A lone phenylalanine sits on one helix of this site, which it shares with a run of valines and a scattering of arginines and glutamates. The surface belongs to a CBS domain-containing protein from Cohaesibacter, and the binder is a 65-residue minibinder with three helices. Every structure and outcome here is computed, with nothing measured at the bench.

Target: MASGIQGIGGTRRRRTMAPSSYQAPRSDGEGKKNMSQDARLAFEKAYSETKVGEILNEKGHQIFAITSSMTLSAAVAELAARKIGNMPVIDTNGGLVGVLSERDIVRATAEIGEEALTHSVSAYMTENPKTCSSDALIVNVMQEMTDGHFRHMPVVDGTRLAGVISIRDIVLHRVTEVEYENLRLKQLMVG

Starting binder: MLESIRERIKEYIDEGLDNGISPGRTFYEIKDEEKIEDEDLMEFFNLFFEIYLDVVAERAEEEQQ

Predicted structure:
């Protein structure tokens, strides 16, 4: 007694999966487009649900930070060596106390010239920076960075710096998820 | 303009898939070769993703022939 035409999905009239509310695949041409749309929707849903902590776990826990007592000259060297424009500033307990950006340095040297370079980071850092927690959604963090025209945001859990998340980190994560969808698409098409 | 490199992006993706190169590696290879700046990364990602899905779908269709 032949009752099935498709594998796990069963026939167009029957399914081995969920109750009768489950939709059958559509026609050939439209089915391919619907599967591409379904993959895109699943990808965007995953993006909407991903938390900052997941990104930090993926990139590792090495944190590049400077201390508030460091001289501005030393901080400039750190920014230049790492080719970054922004670093979190921590106290001796590892707590976030500010951020130092290239813009802060430009402002300081414009005001008092080379003398600024001998002063401490704490004298010129931005206090009370925008931060997020490990529980924050990356979609919201990306929006804040885009709207605020900055590319890095310190991640703070309680009072301690947990890491830094960047636009680059989020984009890399999304590209990695594309690889997972590619494998699913190949399996569905072969099936 | 990112639109002007659309066909080259497709060629990079096809070559990467042929050689078993991950989409992440392909993405950053294109970024480097086409000198795409960090501030354009999200726009580039959206274009890359659109093209990547199209290429994968085309390849899946061809394999069924």
């Amino acid at each position: 007694m032949a009752s099935g035409i498709q594998g796990i999905g069963g026939t167009r009239r029957r399914r081995t999966m969920a109750p009768s509310s489950y939709q059958a695949p559509r026609s050939d041409g439209e089915g391919k487009k619907n599967m591409s749309q379904d993959a895109r929707l699943a990808f965007e849903k995953a993006y909407s649900e991903t938390k900052v902590g997941e990104i930090l776990n993926e990139k590792g826990h090495q944190i590049f930070a400077i201390t508030s007592s460091m001289t501005l000259s030393a901080a400039v060297a750190e920014l230049a060596a790492r080719k970054i424009g922004n670093m979190p500033v921590i106290d001796t307990n590892g707590g976030l106390v500010g951020v130092l950006s290239e813009r802060d340095i430009v402002r300081a040297t414009a005001e008092i010239g080379e003398e600024a370079l001998t002063h401490s980071v704490s004298a010129y850092m931005t206090e009370n920076p925008k931060t997020c927690s490990s529980d924050a959604l990356i979609v919201n963090v990306m929006q804040e960075m885009t709207d605020g025209h900055f590319r890095h945001m310190p991640v703070v859990d309680g009072t301690r710096l947990a890491g830094v998340i960047s636009i680059r980190d989020i984009v890399l994560h999304r590209v990695t998820e594309v690889e997972y969808e590619n494998l699913r698409l190949k399996q569905l098409m072969v099936g | 303009m990112l639109e002007s490199i659309r066909e080259r992006i497709k060629e990079y993706i096809d070559e990467g898939l042929d050689n078993g190169i991950s989409p992440g590696r392909t993405f950053y290879e294109i970024k480097d070769e086409e000198k795409i700046e960090d501030e354009d990364l999200m726009e580039f990602f959206n274009l890359f993703f659109e093209i990547y899905l199209d290429v994968v779908a085309e390849r899946a269709e061809e394999e069924q022939q």

The first variant carries M42E, in the binder's third helix. Met42 has no contacts to report, because the starting design has no reliable placement on the target. Assuming the binder acquires M42E, the complex is predicted to be about as stable as before. The placement stays uncertain, and the starting design remains the current lead.

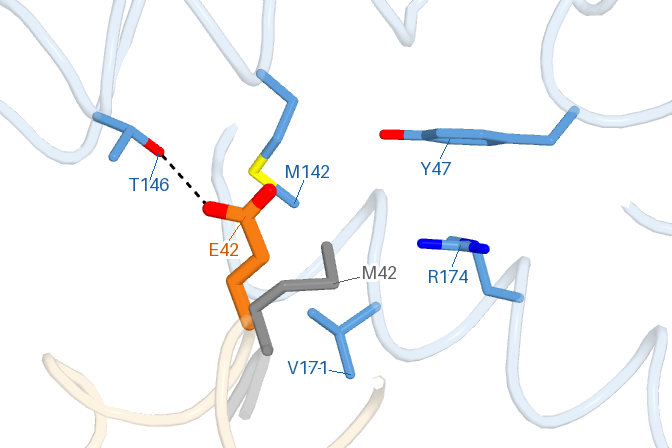
M42E, with the old side chain in gray, the new one in orange, and target residues including Tyr47, Met142 and Arg174 in blue. Dashes in these pictures mark polar contacts in a single prediction; the text goes by what most predictions agree on, which may be fewer bonds.

Next comes L17Y, in the first helix, where Leu17 likewise has no defined partners. Think of L17Y as a large upgrade to predicted binding. The binder now settles onto the target, yet Tyr17 makes no consistent contact with it, so the contacts don't explain the gain. This variant becomes the current lead.

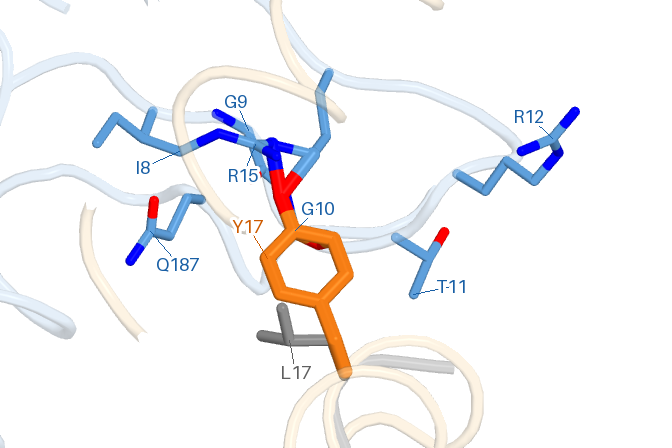
L17Y, with the old binder laid onto the new pose, and target residues including Arg12, Arg15 and Gln187.

L41H and V55I both fall in the third helix, where Leu41 rests against the target's Arg168 and Val171 and Val55 has no regular partner. Compared with the current lead, the pair produces far looser predicted binding. The binder loses its defined placement. A polar histidine may be a poor substitute for leucine against valine, though the two edits aren't tested apart.

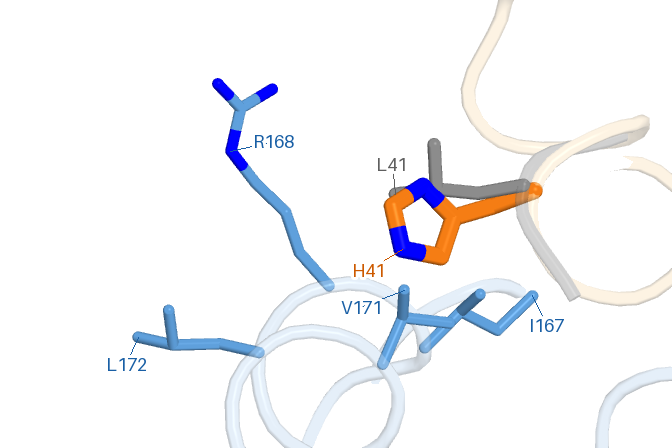
L41H, laid onto the earlier design's pose, with target residues Ile167, Arg168, Val171 and Leu172.

Another variant combines P23I in the second helix with F49Y, A60L and E63A in the third. Pro23 touches the target's Val178, Glu179 and Asn182, and Phe49 lies against its Phe43 and Val178. Ala60 and Glu63 make no lasting contact. With these edits, the complex is expected to be more stable, and all four carry forward.

The binder shifts. Tyr49 keeps the old ring's partners and adds a hydrogen bond to target Glu181, while Ile23 stays on target Val178 and Glu179. Leu60 reaches the target's Lys32, Leu188 and Met189, and Ala63 also meets that methionine. Elsewhere, Tyr17 finds target Lys186, Asp38 leans on target Arg151, and Glu50 forms a salt bridge with target Arg40. The hydrogen bond and the wider hydrophobic coverage are plausible contributors, but no single edit can take the credit.

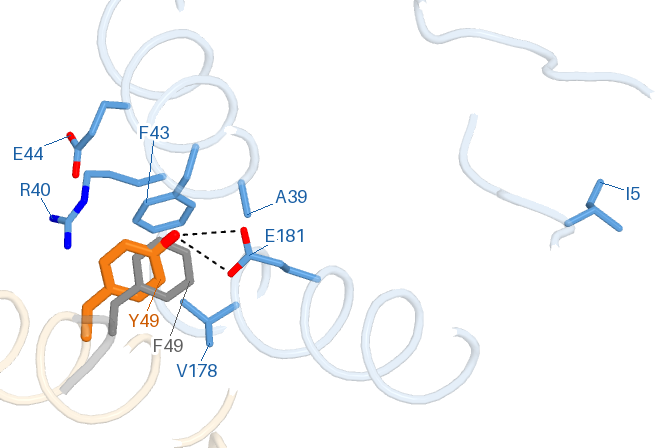
F49Y, with target residues including Phe43, Val178 and Glu181.

Now take Y17R, L41R, E50P and E61D. Tyr17 touches target Lys186, Leu41 covers target Arg168 and Val171, Glu50 pairs with target Arg40, and Glu61 grazes target Lys32. Think of this set as a large downgrade to modelled binding. No dependable pose remains. Arg41 would put positive charge beside a target arginine, and proline could disrupt the third helix, so there is more than one suspect.

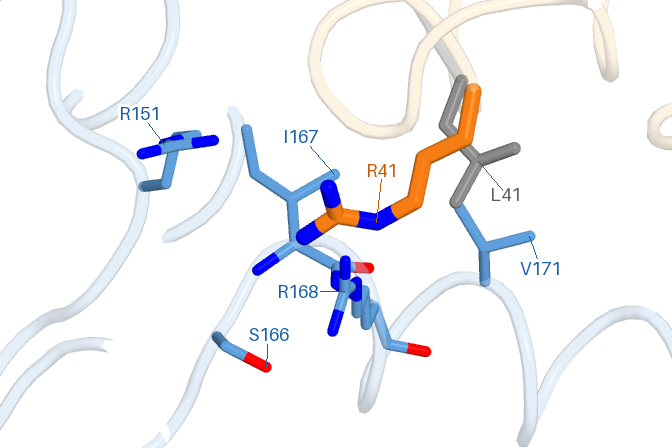
L41R, laid onto the earlier design's pose, with target residues including Arg151, Arg168 and Val171.

Y17F removes the hydroxyl from the ring on target Lys186, and D54E lengthens a third-helix side chain with no stable contact. Against the current lead, they produce tighter predicted binding, and both are kept. The pose shifts, with Phe17 touching target Asn182 as well as Lys186, and Val56 reaching target Met189. Salt bridges from Asp38 to target Arg151 and from Glu50 to target Arg40 disappear. Glu54 still has no partner, so better packing around Phe17 is a tempting explanation, although an unproven one.

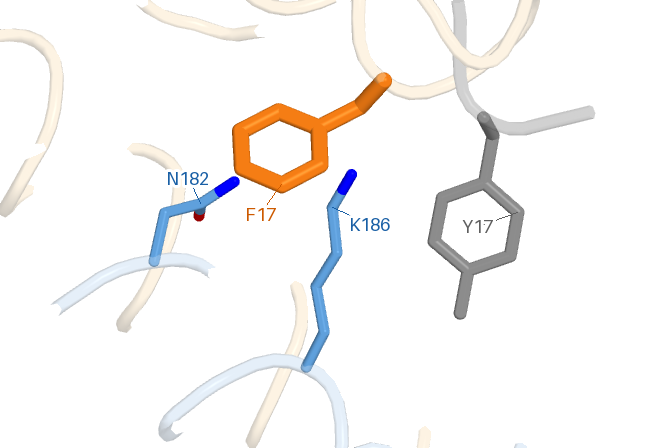
Y17F, with the old binder laid onto the new pose, and target residues Asn182 and Lys186.

S22E and A57D introduce two acids. Ser22, in a binder loop, just brushes target Glu179, as third-helix Ala57 does target Lys32. If the binder acquires both, the complex is predicted to be less stable. Asp57 gains a hydrogen bond to target Ser36, but Glu22 sits close to target Glu179, and the binder's Lys31 approaches target Arg168. Repulsion between like charges probably outweighs the new bond.

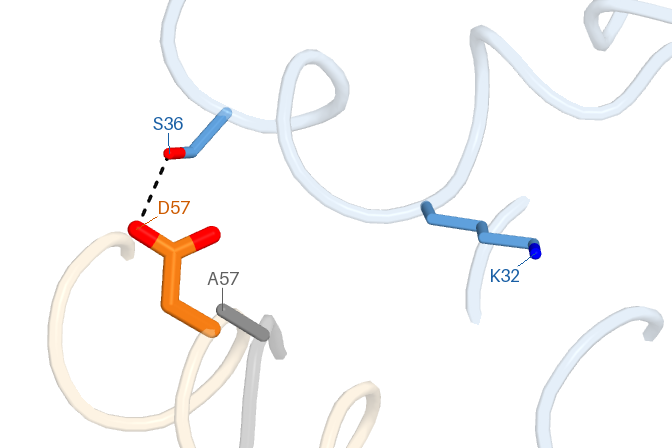
A57D, with target residues Lys32 and Ser36.

L53H and E61Y change third-helix residues that lie against the target's Arg40 and Lys32, respectively. Consider the pair neutral for predicted binding. His53 retains the arginine contact and hydrogen-bonds to target Ser36 and Glu181, while Tyr61 lets go of the lysine. The gains and losses may cancel, and the current lead stands.

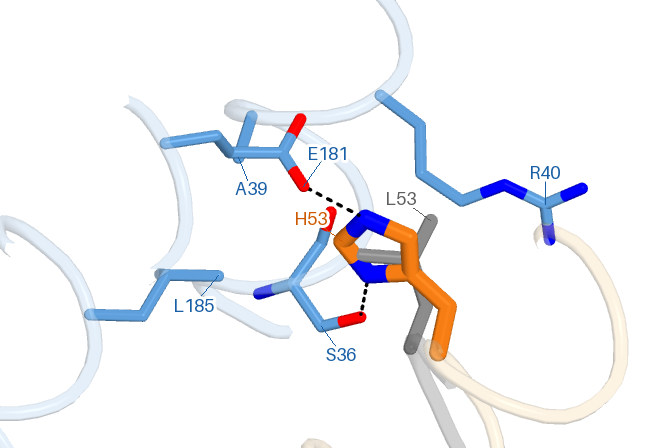
L53H, with target residues including Ser36, Arg40 and Glu181.

Y28R and F45Y alter two aromatic residues. Tyr28, in the second helix, touches target Leu172, and Phe45, in the third, nestles among the target's Phe43, Arg174, Val175 and Val178. Relative to the current lead, the edits produce much looser computed binding. The binder can no longer be placed with confidence. A hydroxyl may be costly to bury in that largely hydrophobic pocket, and arginine may suit the target's leucine poorly.

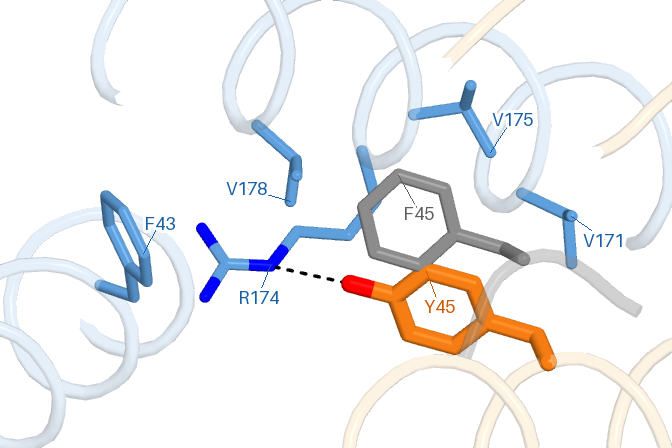
F45Y, with target residues including Phe43, Val175 and Val178.

S22H comes paired with V56F. Ser22 skims target Glu179, and Val56, in the third helix, sits on target Leu185 and Met189. Assuming both edits are made, the modelled complex is about as stable as before, so neither is kept. His22 hydrogen-bonds to the glutamate, and Phe56 adds target Lys186 to the valine's partners. However, the binder's Phe17, Arg59 and Leu60 lose their respective contacts with target Asn182, Met189 and Leu188. The larger ring may fit at its neighbors' expense.

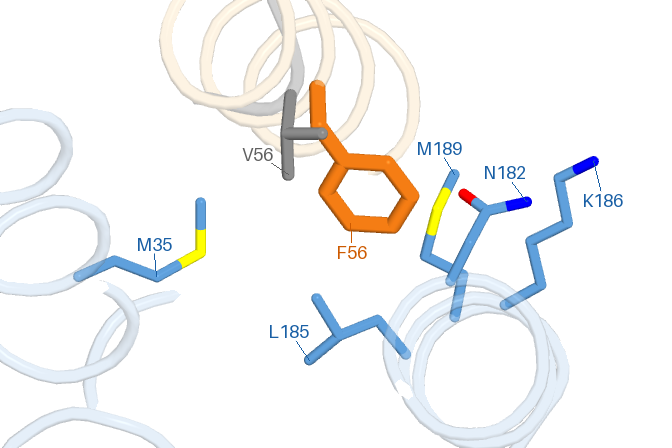
V56F, with target residues including Leu185, Lys186 and Met189.

V56D edits the same valine on its own, starting from its seat on target Leu185 and Met189. Think of it as a large downgrade to predicted binding. Asp56 holds no steady contact, the binder shifts, and Phe17 comes away from target Asn182 and Lys186. Since valine and phenylalanine both fit here, the likely problem is the cost of stripping water from a charge to set it against hydrophobic side chains.

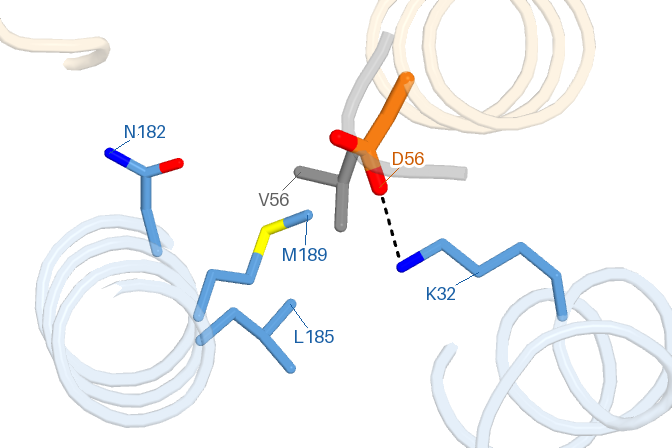
V56D, with target residues including Leu185 and Met189.

F17E, F27M, E39D and Y49I span all three helices. Phe17 touches target Asn182 and Lys186, Phe27 covers target Val171 and Val175, and Glu39 forms a salt bridge with target Arg151. Tyr49 lies against the target's Arg40, Phe43 and Val178 while bonding to its Glu181. Compared with the current lead, this set produces far looser predicted binding. No reliable pose survives, perhaps because three aromatic rings leave the interface at once.

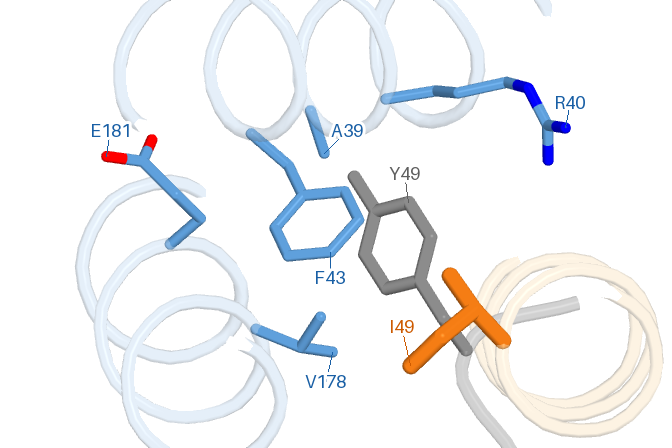
Y49I, with target residues including Phe43, Val178 and Glu181.

Y49E replaces that same tyrosine, alongside R59M at a third-helix arginine that touches target Met189. Should the binder acquire both, the complex is expected to be far less stable. Again there is no trustworthy placement. Glu49 would give up the ring's packing and face target Glu181 with a like charge, a reasonable explanation that doesn't rule out a part for R59M.

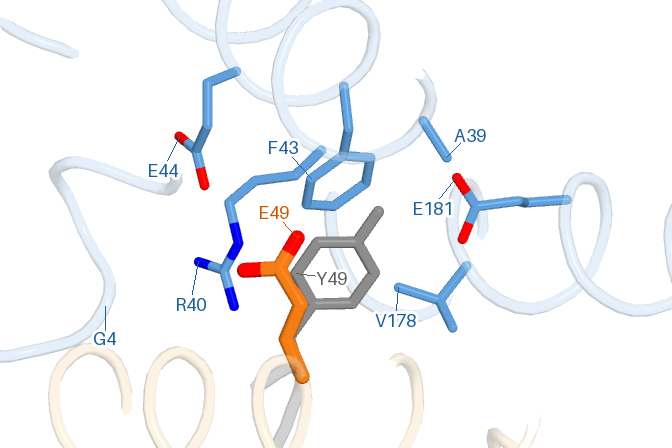
Y49E, laid onto the earlier design's pose, with target residues including Arg40, Phe43 and Glu181.

I23A, F45I, A57V and L60M are all nonpolar swaps. Ile23 touches target Val178, Glu179 and Asn182, and Phe45 fills the pocket beside target Phe43. Ala57 grazes target Lys32, while Leu60 contacts that lysine and the target's Leu188 and Met189. Count the set as a large downgrade to computed binding.

In the shifted pose, Ala23 keeps only the glutamate, and Ile45 gains target Val171 but loses target Val175 and Val178. Val57 meets target Lys32 and Met35, and Met60 lies on target Leu185, Lys186 and Met189. The smaller side chains at binder positions 23 and 45 plausibly leave the valines poorly covered, suggesting that shape matters as well as greasiness.

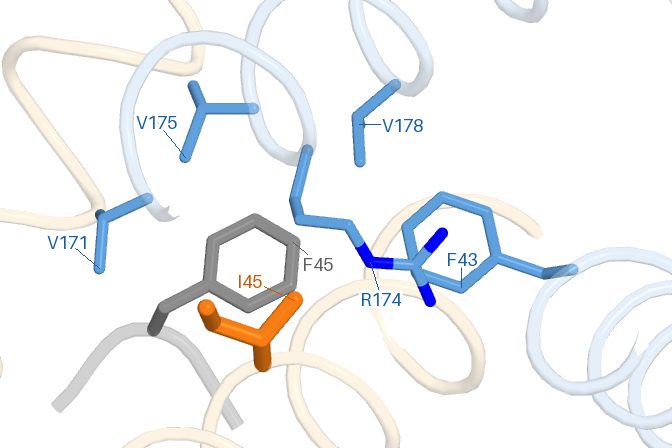
F45I, with target residues including Phe43, Val171, Val175 and Val178.

E39R and M42R sit early in the third helix. Glu39 pairs with target Arg151, and Met42 tucks among the target's Tyr47, Met142, Val171 and Arg174. Next to the current lead, these edits produce looser predicted binding. Arg39 hardly reaches its former partner, Arg42 retains only the target methionine, and the binder's Asn46 loses its hydrogen bond to target Arg174. Added positive charge probably sits badly on this arginine-rich patch.

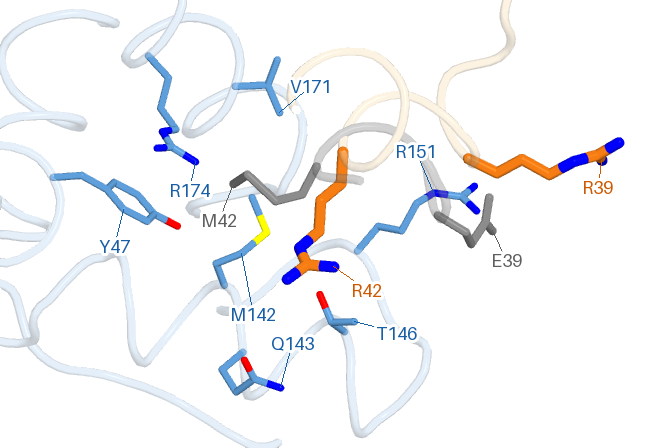
M42R and E39R, with target residues including Tyr47, Met142, Arg151 and Arg174.

The best design overall is the variant that introduced Y17F and D54E. It differs from the start by L17F, P23I, F49Y, D54E, A60L and E63A, and is predicted to bind far better, with a confidently modelled interface.

Final binder: MLESIRERIKEYIDEGFDNGISIGRTFYEIKDEEKIEDEDLMEFFNLFYEIYLEVVAERLEEAQQ

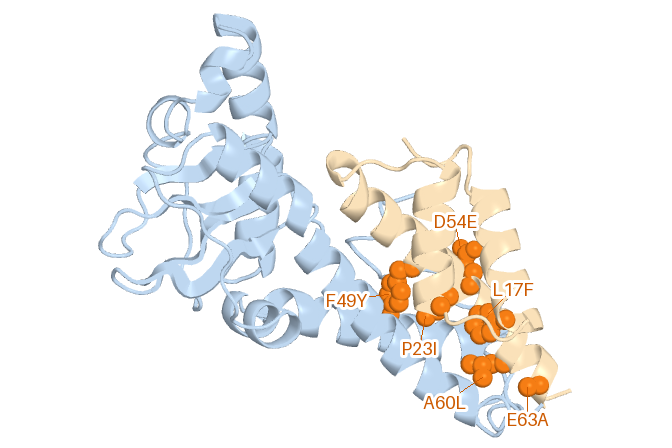
The whole final complex, with the target in pale blue, the binder in pale orange, and side chains that differ from the start as orange spheres.

For this target, the predictions favor a hydrophobic core laid over its Phe43, Val171, Val175 and Val178. The binder supplies aliphatic side chains at Ile23, Leu41 and Met42, and rings at Phe27, Phe45, Tyr49 and Tyr52, with those tyrosines also hydrogen-bonding to target Glu181 and Asn182. Farther along, they favor a ring at binder position 17 and hydrophobic residues at 56 and 60, around target Met189. At the other end, the binder's acidic Asp38 and Glu39 complement the target's Arg168 and Arg151.

The clearest thing to avoid is an acid at binder position 56. Evidence from combined edits also argues against shrinking the core residues, giving them polar groups with no partner, or placing like charges near the target's Glu179, Glu181 and arginine patch. Extra hydrogen bonds at the edge bring no predicted gain in variants that give up packing elsewhere.